# Design review: a minibinder against a cyanobacterial DUF1816 protein

The target was a DUF1816 domain-containing protein from Cyanobacteriota, possibly represented here by only one domain.

Target sequence: MRLLDRIKQAFAGFRVVQETDWWVEIITTKPRCTYYFGPFSTHDEAKAAYPGYVEDLDSEGAQGITIVIKRCQPTELTICAEEEMQAD

Starting minibinder, 93 residues: NAAAGGLGVSEKEFELMKAHARRHVKALVRLRPDLRYELEARYPERGREAIFSLTLERREGGRTRLAASITVRVRSQEQFRNFFEIIEELIDQ

Here is the predicted structure of the unmutated complex.
Amino acid sequence: MRLLDRIKQAFAGFRVVQETDWWVEIITTKPRCTYYFGPFSTHDEAKAAYPGYVEDLDSEGAQGITIVIKRCQPTELTICAEEEMQAD
Amino acid sequence: NAAAGGLGVSEKEFELMKAHARRHVKALVRLRPDLRYELEARYPERGREAIFSLTLERREGGRTRLAASITVRVRSQEQFRNFFEIIEELIDQ
């Protein structure tokens, strides 16, 4: 399928998702969030990219960062728990 | 979900989407010294949709040329995810 055809399908409001897509899942404890970065066609592409996500999150003060590279089909790409009201 | 897409994107969801897109595109382009990018995210007046624009430029032999320019309207998490599928293909060219 040509690139233009894929673009048209994507903006028609749905796409068939293949199980072969790789994602970088990042879980933080502060803020309490789960992030899915992707898709990547290969494990190696995901592995090459994840240091950039970690560096960015770390520079913003995120804590408790856990990284998993896996095949999955996330429906939400950033999922954060309701924040507790704290002065710090 | 087309029904959820008809309800649109809240401002809180937009802020999460904007932060997510900036991190993702930055990390992808970091791996490509031949590419430069500009990502713009807008949330127009109560339209319940986000607008993302990505411009990619490629350096070839000391020249810089436009490699891709795309603007998408996002009203759902599905459309937001589809945006990144397109970006992956554009960067891989």

The site comprised the target's strand at Tyr35–Phe37, the following loop, a helix face from Glu45 to Glu60, the stretch around Leu77 and part of the N-terminal segment. The binder met it mainly through helices 1 and 2. All structures and binding effects described here were computed, not measured. Each mutant was made from and compared with the current lead, the best-ranked design at that point.

## 1. Val72→Leu

Val72, on binder strand 3, rested against target Phe11. Changing it to leucine did not appreciably move predicted binding, and the starting design remained the lead. Leu72 had no steady target contact, suggesting that the touch on Phe11 mattered little, although a new salt bridge between binder Lys12 and target Glu82 may have compensated.

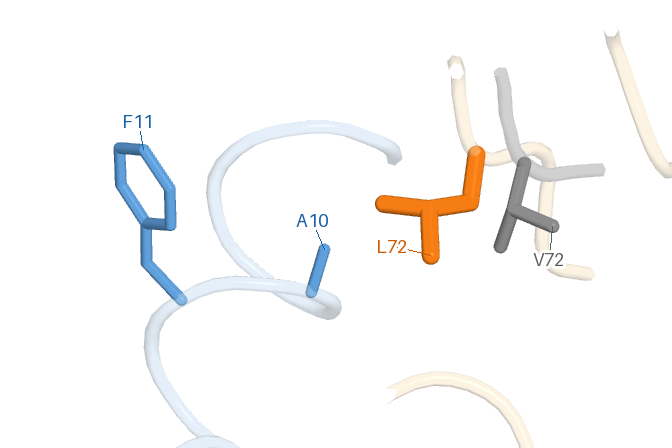
Val72→Leu near target Ala10 and Phe11, with the old side chain gray, the new one orange and target residues blue. Dashes in these pictures mark polar contacts in a single prediction; the text follows the consensus of the predictions, so the two can differ.

## 2. Arg30→Tyr

Arg30, on binder helix 1, formed a salt bridge with target Glu55. The tyrosine mutant looked like a far worse binder than the current lead in the prediction. It could not be placed reliably on the target, plausibly because a neutral ring cannot replace the charge pairing.

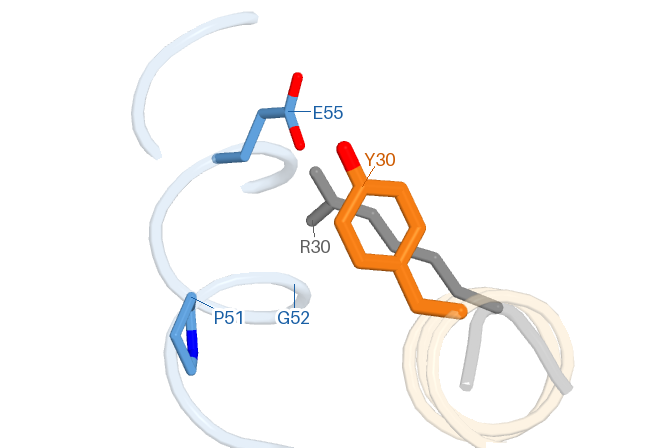
Arg30→Tyr laid onto the earlier design's pose, beside target Pro51, Gly52 and Glu55.

## 3. Asp92→Arg

Asp92, on binder helix 2, sat close to target Glu45, another negative charge. Introducing arginine raised predicted binding, and this mutant became the current lead. Arg92 formed a salt bridge with Glu45, so the gain probably came from turning repulsion into attraction.

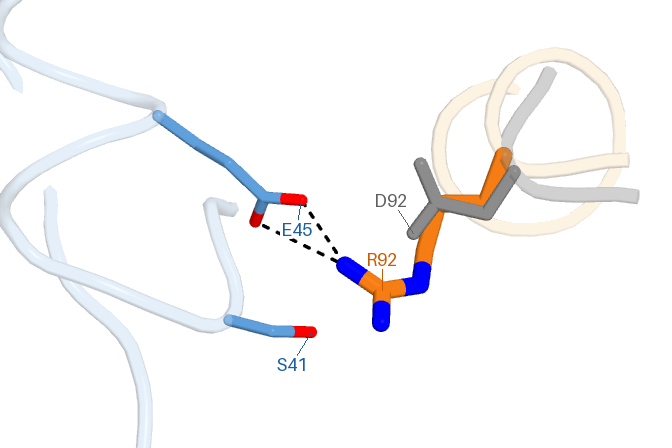
Asp92→Arg beside target Ser41 and Glu45.

## 4. Leu31→Pro/Ile86→Val

Leu31 on binder helix 1 lay against target Ala48 and Ala49, while Ile86 on helix 2 touched target Ile7. Together the mutations severely impaired predicted binding and were dropped. No dependable complex emerged. Proline, which lacks the amide hydrogen used in helical hydrogen bonds, was the likelier culprit, but the pair did not separate the effects.

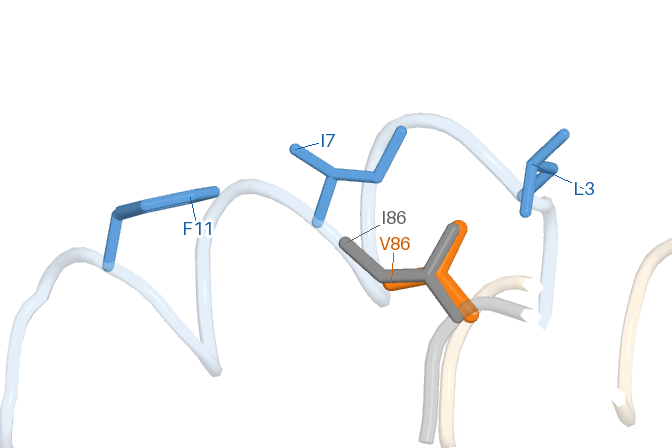
Ile86→Val laid onto the earlier design's pose, near target Leu3, Ile7 and Phe11.

## 5. Lys26→Arg/Asn82→Pro

Lys26 on binder helix 1 paired with target Asp56, and Asn82 on helix 2 only grazed target Ala10. This mutant was modelled as a far worse binder than the current lead, and its placement was uncertain. Since arginine preserves the positive charge, suspicion fell on the proline within helix 2.

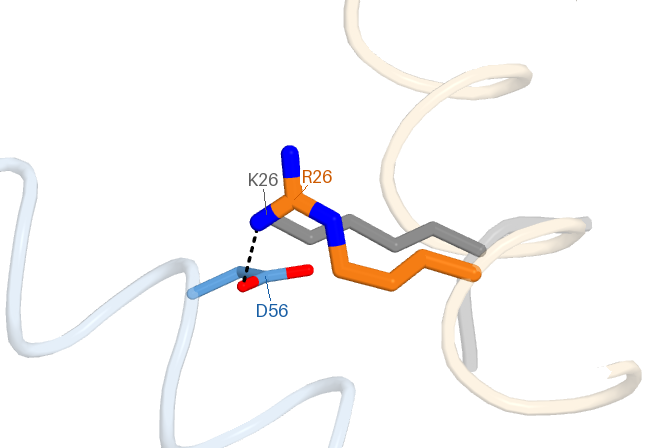
Lys26→Arg beside target Asp56.

## 6. Arg23→Phe

Arg23, on binder helix 1, lay across target Phe37, Asp56 and Leu57 and made salt bridges with Asp56 and Glu60. Introducing phenylalanine sharply lowered predicted binding, leaving no trustworthy pose. The position probably needed both parts of arginine: a flexible stem for packing and a charged tip for the acids.

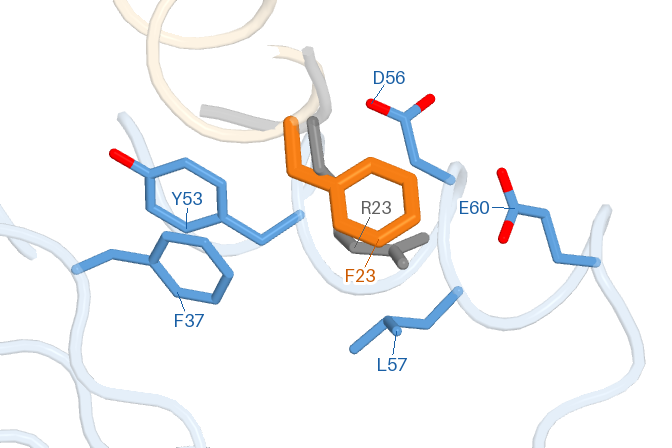
Arg23→Phe among target Phe37, Tyr53, Asp56, Leu57 and Glu60.

## 7. Arg81→His

Arg81, on binder helix 2, touched target Trp23 and Leu77 and hydrogen-bonded to the backbone of target Pro74. Histidine impaired predicted binding and was not kept. The model was too uncertain to assign contacts, but the shorter side chain may have fallen short of that backbone.

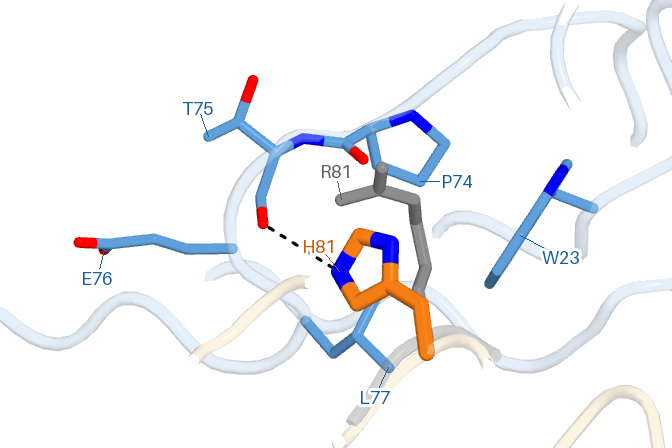
Arg81→His near target Trp23 and Pro74 through Leu77.

## 8. Phe84→Tyr

Phe84, on binder helix 2, leaned on target Leu77. The tyrosine mutant looked like a worse binder than the current lead in the computation. Tyr84 kept Leu77, reached target Trp23 and hydrogen-bonded to the backbone of target Gly38. However, binder His24 lost its own bond to Gly38 and its contact with target Phe40, and binder His20 lost its bond to the Leu77 backbone. The added hydroxyl apparently disturbed more than it contributed.

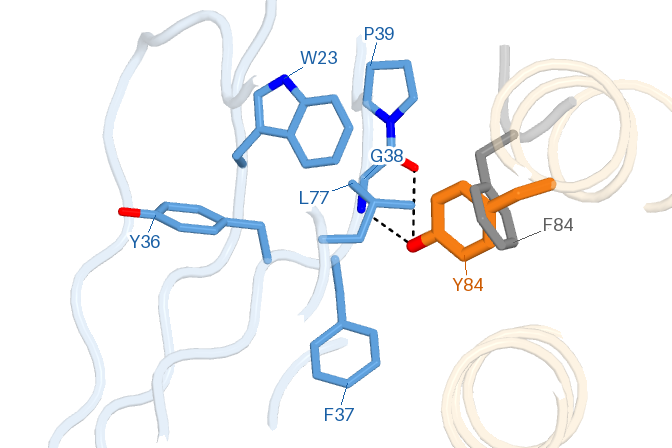
Phe84→Tyr among target Trp23, Tyr36 through Pro39, and Leu77.

## 9. Leu31→Gly

Binder Leu31 covered Ala48 and Ala49 on the target helix. Introducing glycine greatly lowered predicted binding, and no convincing pose remained. Glycine both removes the nonpolar side chain and loosens a helix, and either effect could have been responsible.

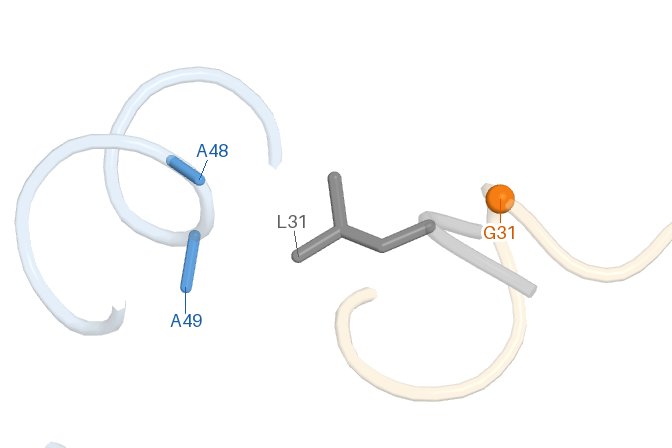
Leu31→Gly opposite target Ala48 and Ala49.

## 10. Glu89→Leu

Glu89, on binder helix 2, lay along target Arg6 and formed a salt bridge with it. Leucine improved predicted binding and was carried forward. Leu89 still touched Arg6, while binder Ile86 gained contact with target Phe11 and binder Gln93 with target Leu3. Nonpolar packing seemed to suit the target's N-terminal segment better than the charge pair had.

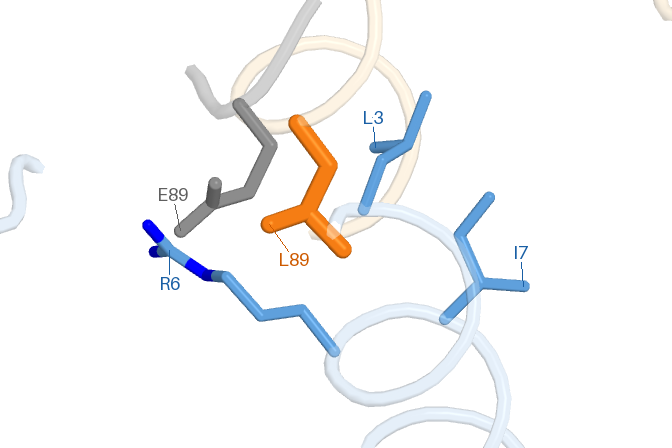
Glu89→Leu near target Leu3, Arg6 and Ile7.

## 11. Leu16→Ala/Leu31→Phe

On binder helix 1, Leu16 touched target Thr78, and Leu31 met target Ala48 and Ala49. The double mutant was predicted to be a far worse binder than the current lead. It had no well-defined pose. Alanine may have left a gap, or phenylalanine may have crowded the target helix, but neither could be blamed alone.

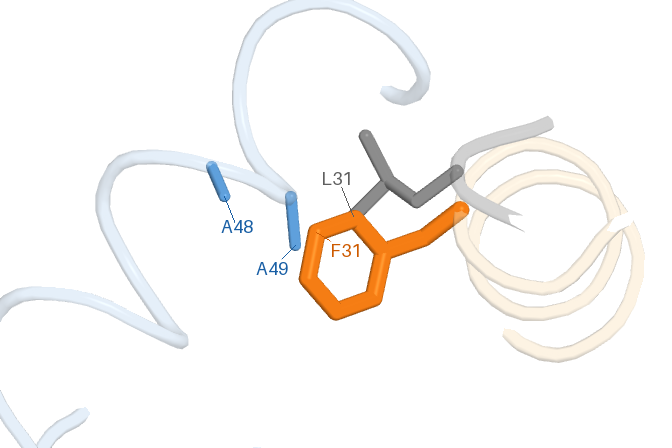
Leu31→Phe opposite target Ala48 and Ala49.

## 12. Lys12→Arg/Arg73→Thr

Lys12 on binder helix 1 made a salt bridge with target Glu82, whereas Arg73 on strand 3 had no lasting target contact. Introducing both mutations raised predicted binding, and both entered the lead. Arg12 kept the bridge, packed against Glu82 and hydrogen-bonded to the backbone of target Cys80, while binder Leu89 reached target Leu3. Thr73 remained unengaged, making Arg12 the likelier, though unproven, source of the gain.

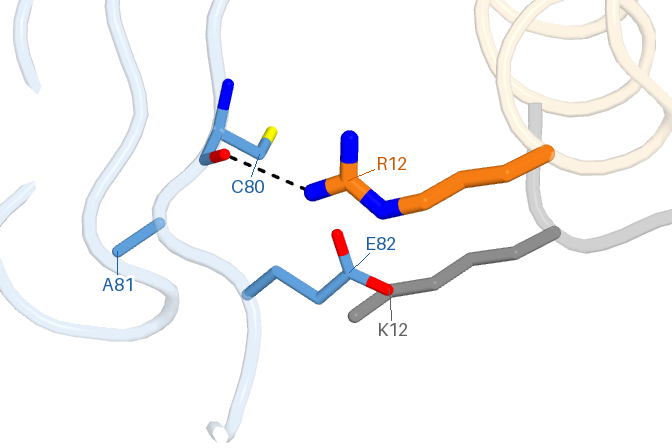
Lys12→Arg beside target Cys80, Ala81 and Glu82.

## 13. Arg30→Tyr

In the updated lead, binder Arg30 still paired with target Glu55. Tyrosine again badly impaired predicted binding. This time it could be placed, touching target Gly52 and hydrogen-bonding to Glu55, but binder His24 lost its packing with target Phe37 and Phe40 and its bond to Gly38. Despite some new helix 2 contacts, the neutral ring appeared a poor substitute for the salt bridge.

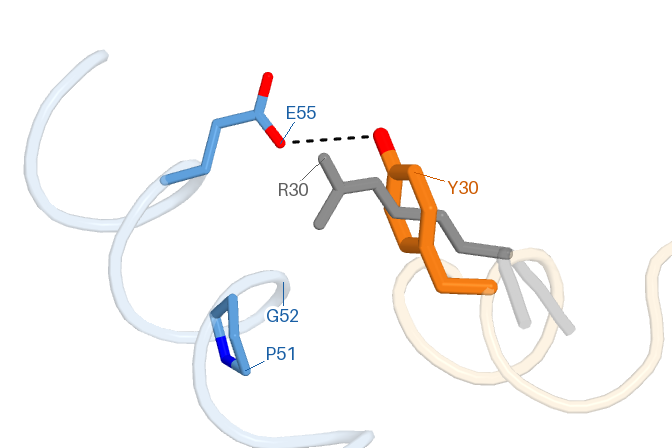
Arg30→Tyr beside target Pro51, Gly52 and Glu55.

## 14. His20→Tyr

His20, on binder helix 1, nestled against target Tyr36, Phe37 and Leu77, hydrogen-bonding to target Thr78 and the backbones of Tyr36 and Leu77. As modelled, the tyrosine mutant looked like a far worse binder than the current lead. Tyr20 kept the packing and the Tyr36 bond, but exchanged the Leu77 and Thr78 bonds for one to the target's Gly38 backbone. Binder Phe84 also lost Leu77. The compact histidine probably bridged the two target segments in a way tyrosine could not.

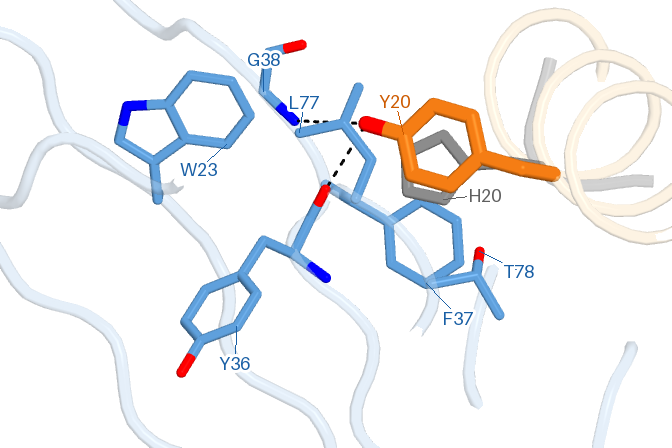
His20→Tyr among target Trp23, Tyr36, Phe37, Gly38, Leu77 and Thr78.

## 15. Ile86→Thr

Ile86, on binder helix 2, touched target Ile7 and Phe11. Introducing threonine left predicted binding essentially intact, and the lead was unchanged. Thr86 made no steady contact, binder Leu89 lost target Leu3 and Arg6, and binder Arg81 lost target Leu77. These losses did not explain the level result, though the N-terminal contacts may have been loose.

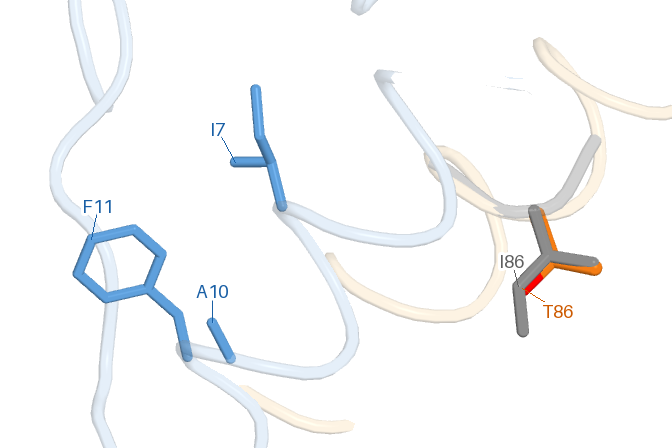
Ile86→Thr near target Ile7, Ala10 and Phe11.

## 16. Glu85→Ala

Glu85, on binder helix 2, rested on target Pro39. Alanine greatly improved predicted binding and joined the lead. Ala85 fitted against target Arg15, Val16 and Val17 as well as Pro39. Binder strand 3 also engaged: Arg65 met target Arg2, Leu66 met target Met1, and the Ser69 backbone hydrogen-bonded to target Gln9. Some contacts lapsed, including the bond from binder His24 to target Gly38. Removing a long, charged side chain probably let the target's N-terminal segment settle closer.

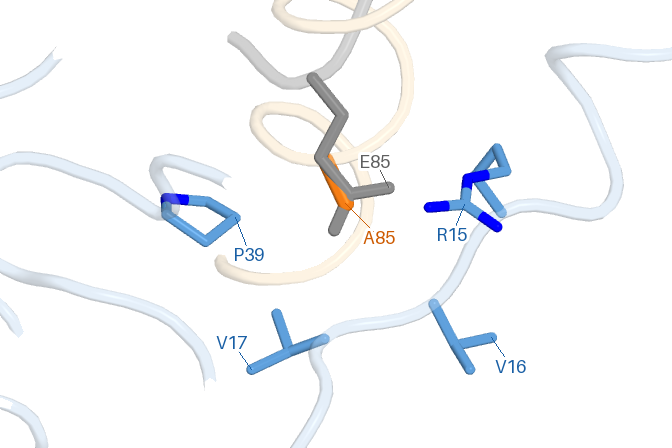
Glu85→Ala among target Arg15, Val16, Val17 and Pro39.

## 17. Asn82→Pro

Binder Asn82 now touched target Val16 and hydrogen-bonded to the backbone of target Val17. The proline mutant was computed to be a far worse binder than the current lead. Pro82 had no stable target contact, and the new strand 3 contacts disappeared. Proline likely distorted helix 2 and released the target loop, a cost that fresh salt bridges from binder Arg22 to target Asp56 and Glu60 did not offset.

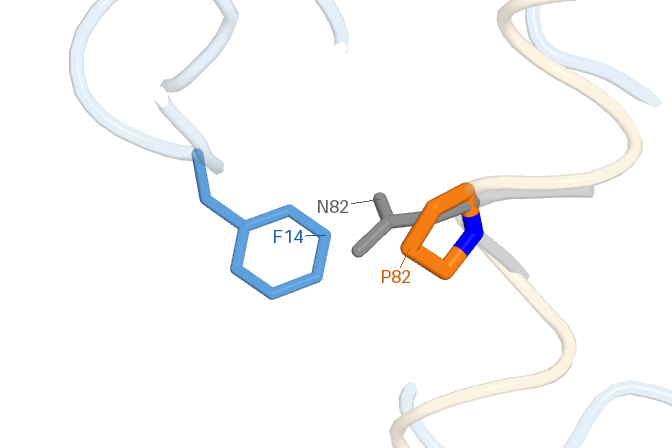
Asn82→Pro near target Phe14, with the old binder laid onto the new pose.

## 18. Phe80→Val

Phe80, on binder helix 2, pressed against target Leu77. Introducing valine steeply lowered predicted binding and gave no reliable complex. Valine is shorter and less suited to helices, so it may have lost Leu77 or weakened the binder's own fold.

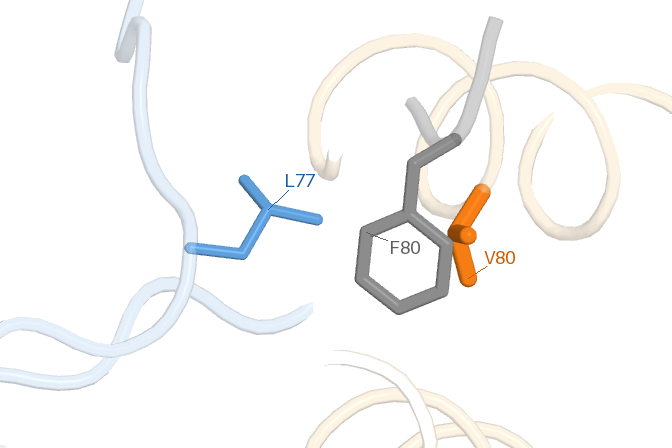
Phe80→Val laid onto the earlier design's pose, beside target Leu77.

## The best design and what the target wants

Mutant 16 ranked best overall, with predicted binding far better than that of the start. It carried Lys12→Arg/Arg73→Thr/Glu85→Ala/Glu89→Leu/Asp92→Arg, and its interface was modelled with confidence.

Final sequence: NAAAGGLGVSEREFELMKAHARRHVKALVRLRPDLRYELEARYPERGREAIFSLTLERREGGRTRLAASITVTVRSQEQFRNFFAIIELLIRQ

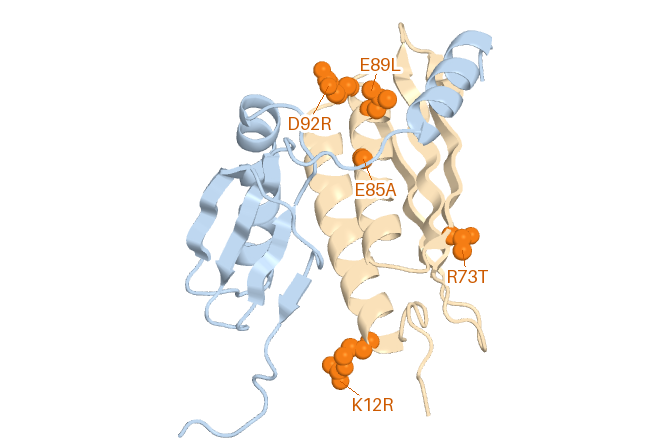
The whole final complex, with the target pale blue, the binder pale orange and side chains that differ from the start as orange spheres.

On binder helix 1, the predictions favored arginines at 23 and 30 facing the target's acidic helix, histidine at 20 linking target Tyr36 with Leu77 and Thr78, and leucine at 31 over target Ala48 and Ala49. Arginine at binder position 12 was favored too, though tested only alongside Thr73.

On binder helix 2, they favored phenylalanines at 80 and 84 and arginine at 81 around target Leu77, and asparagine at 82 beside target Val16 and Val17. The gains there came from a small side chain at 85, a nonpolar one at 89 and a positive one at 92, opposite target Glu45. Binder positions 72 and 86 tolerated leucine and threonine, respectively.

The predictions disfavored proline or glycine at the helical positions tried, aromatic rings replacing the salt-bridging Arg23 and Arg30, and acids at binder positions 85, 89 and 92. They also disfavored tyrosine at 20 or 84, where a new hydrogen bond came at the expense of existing ones.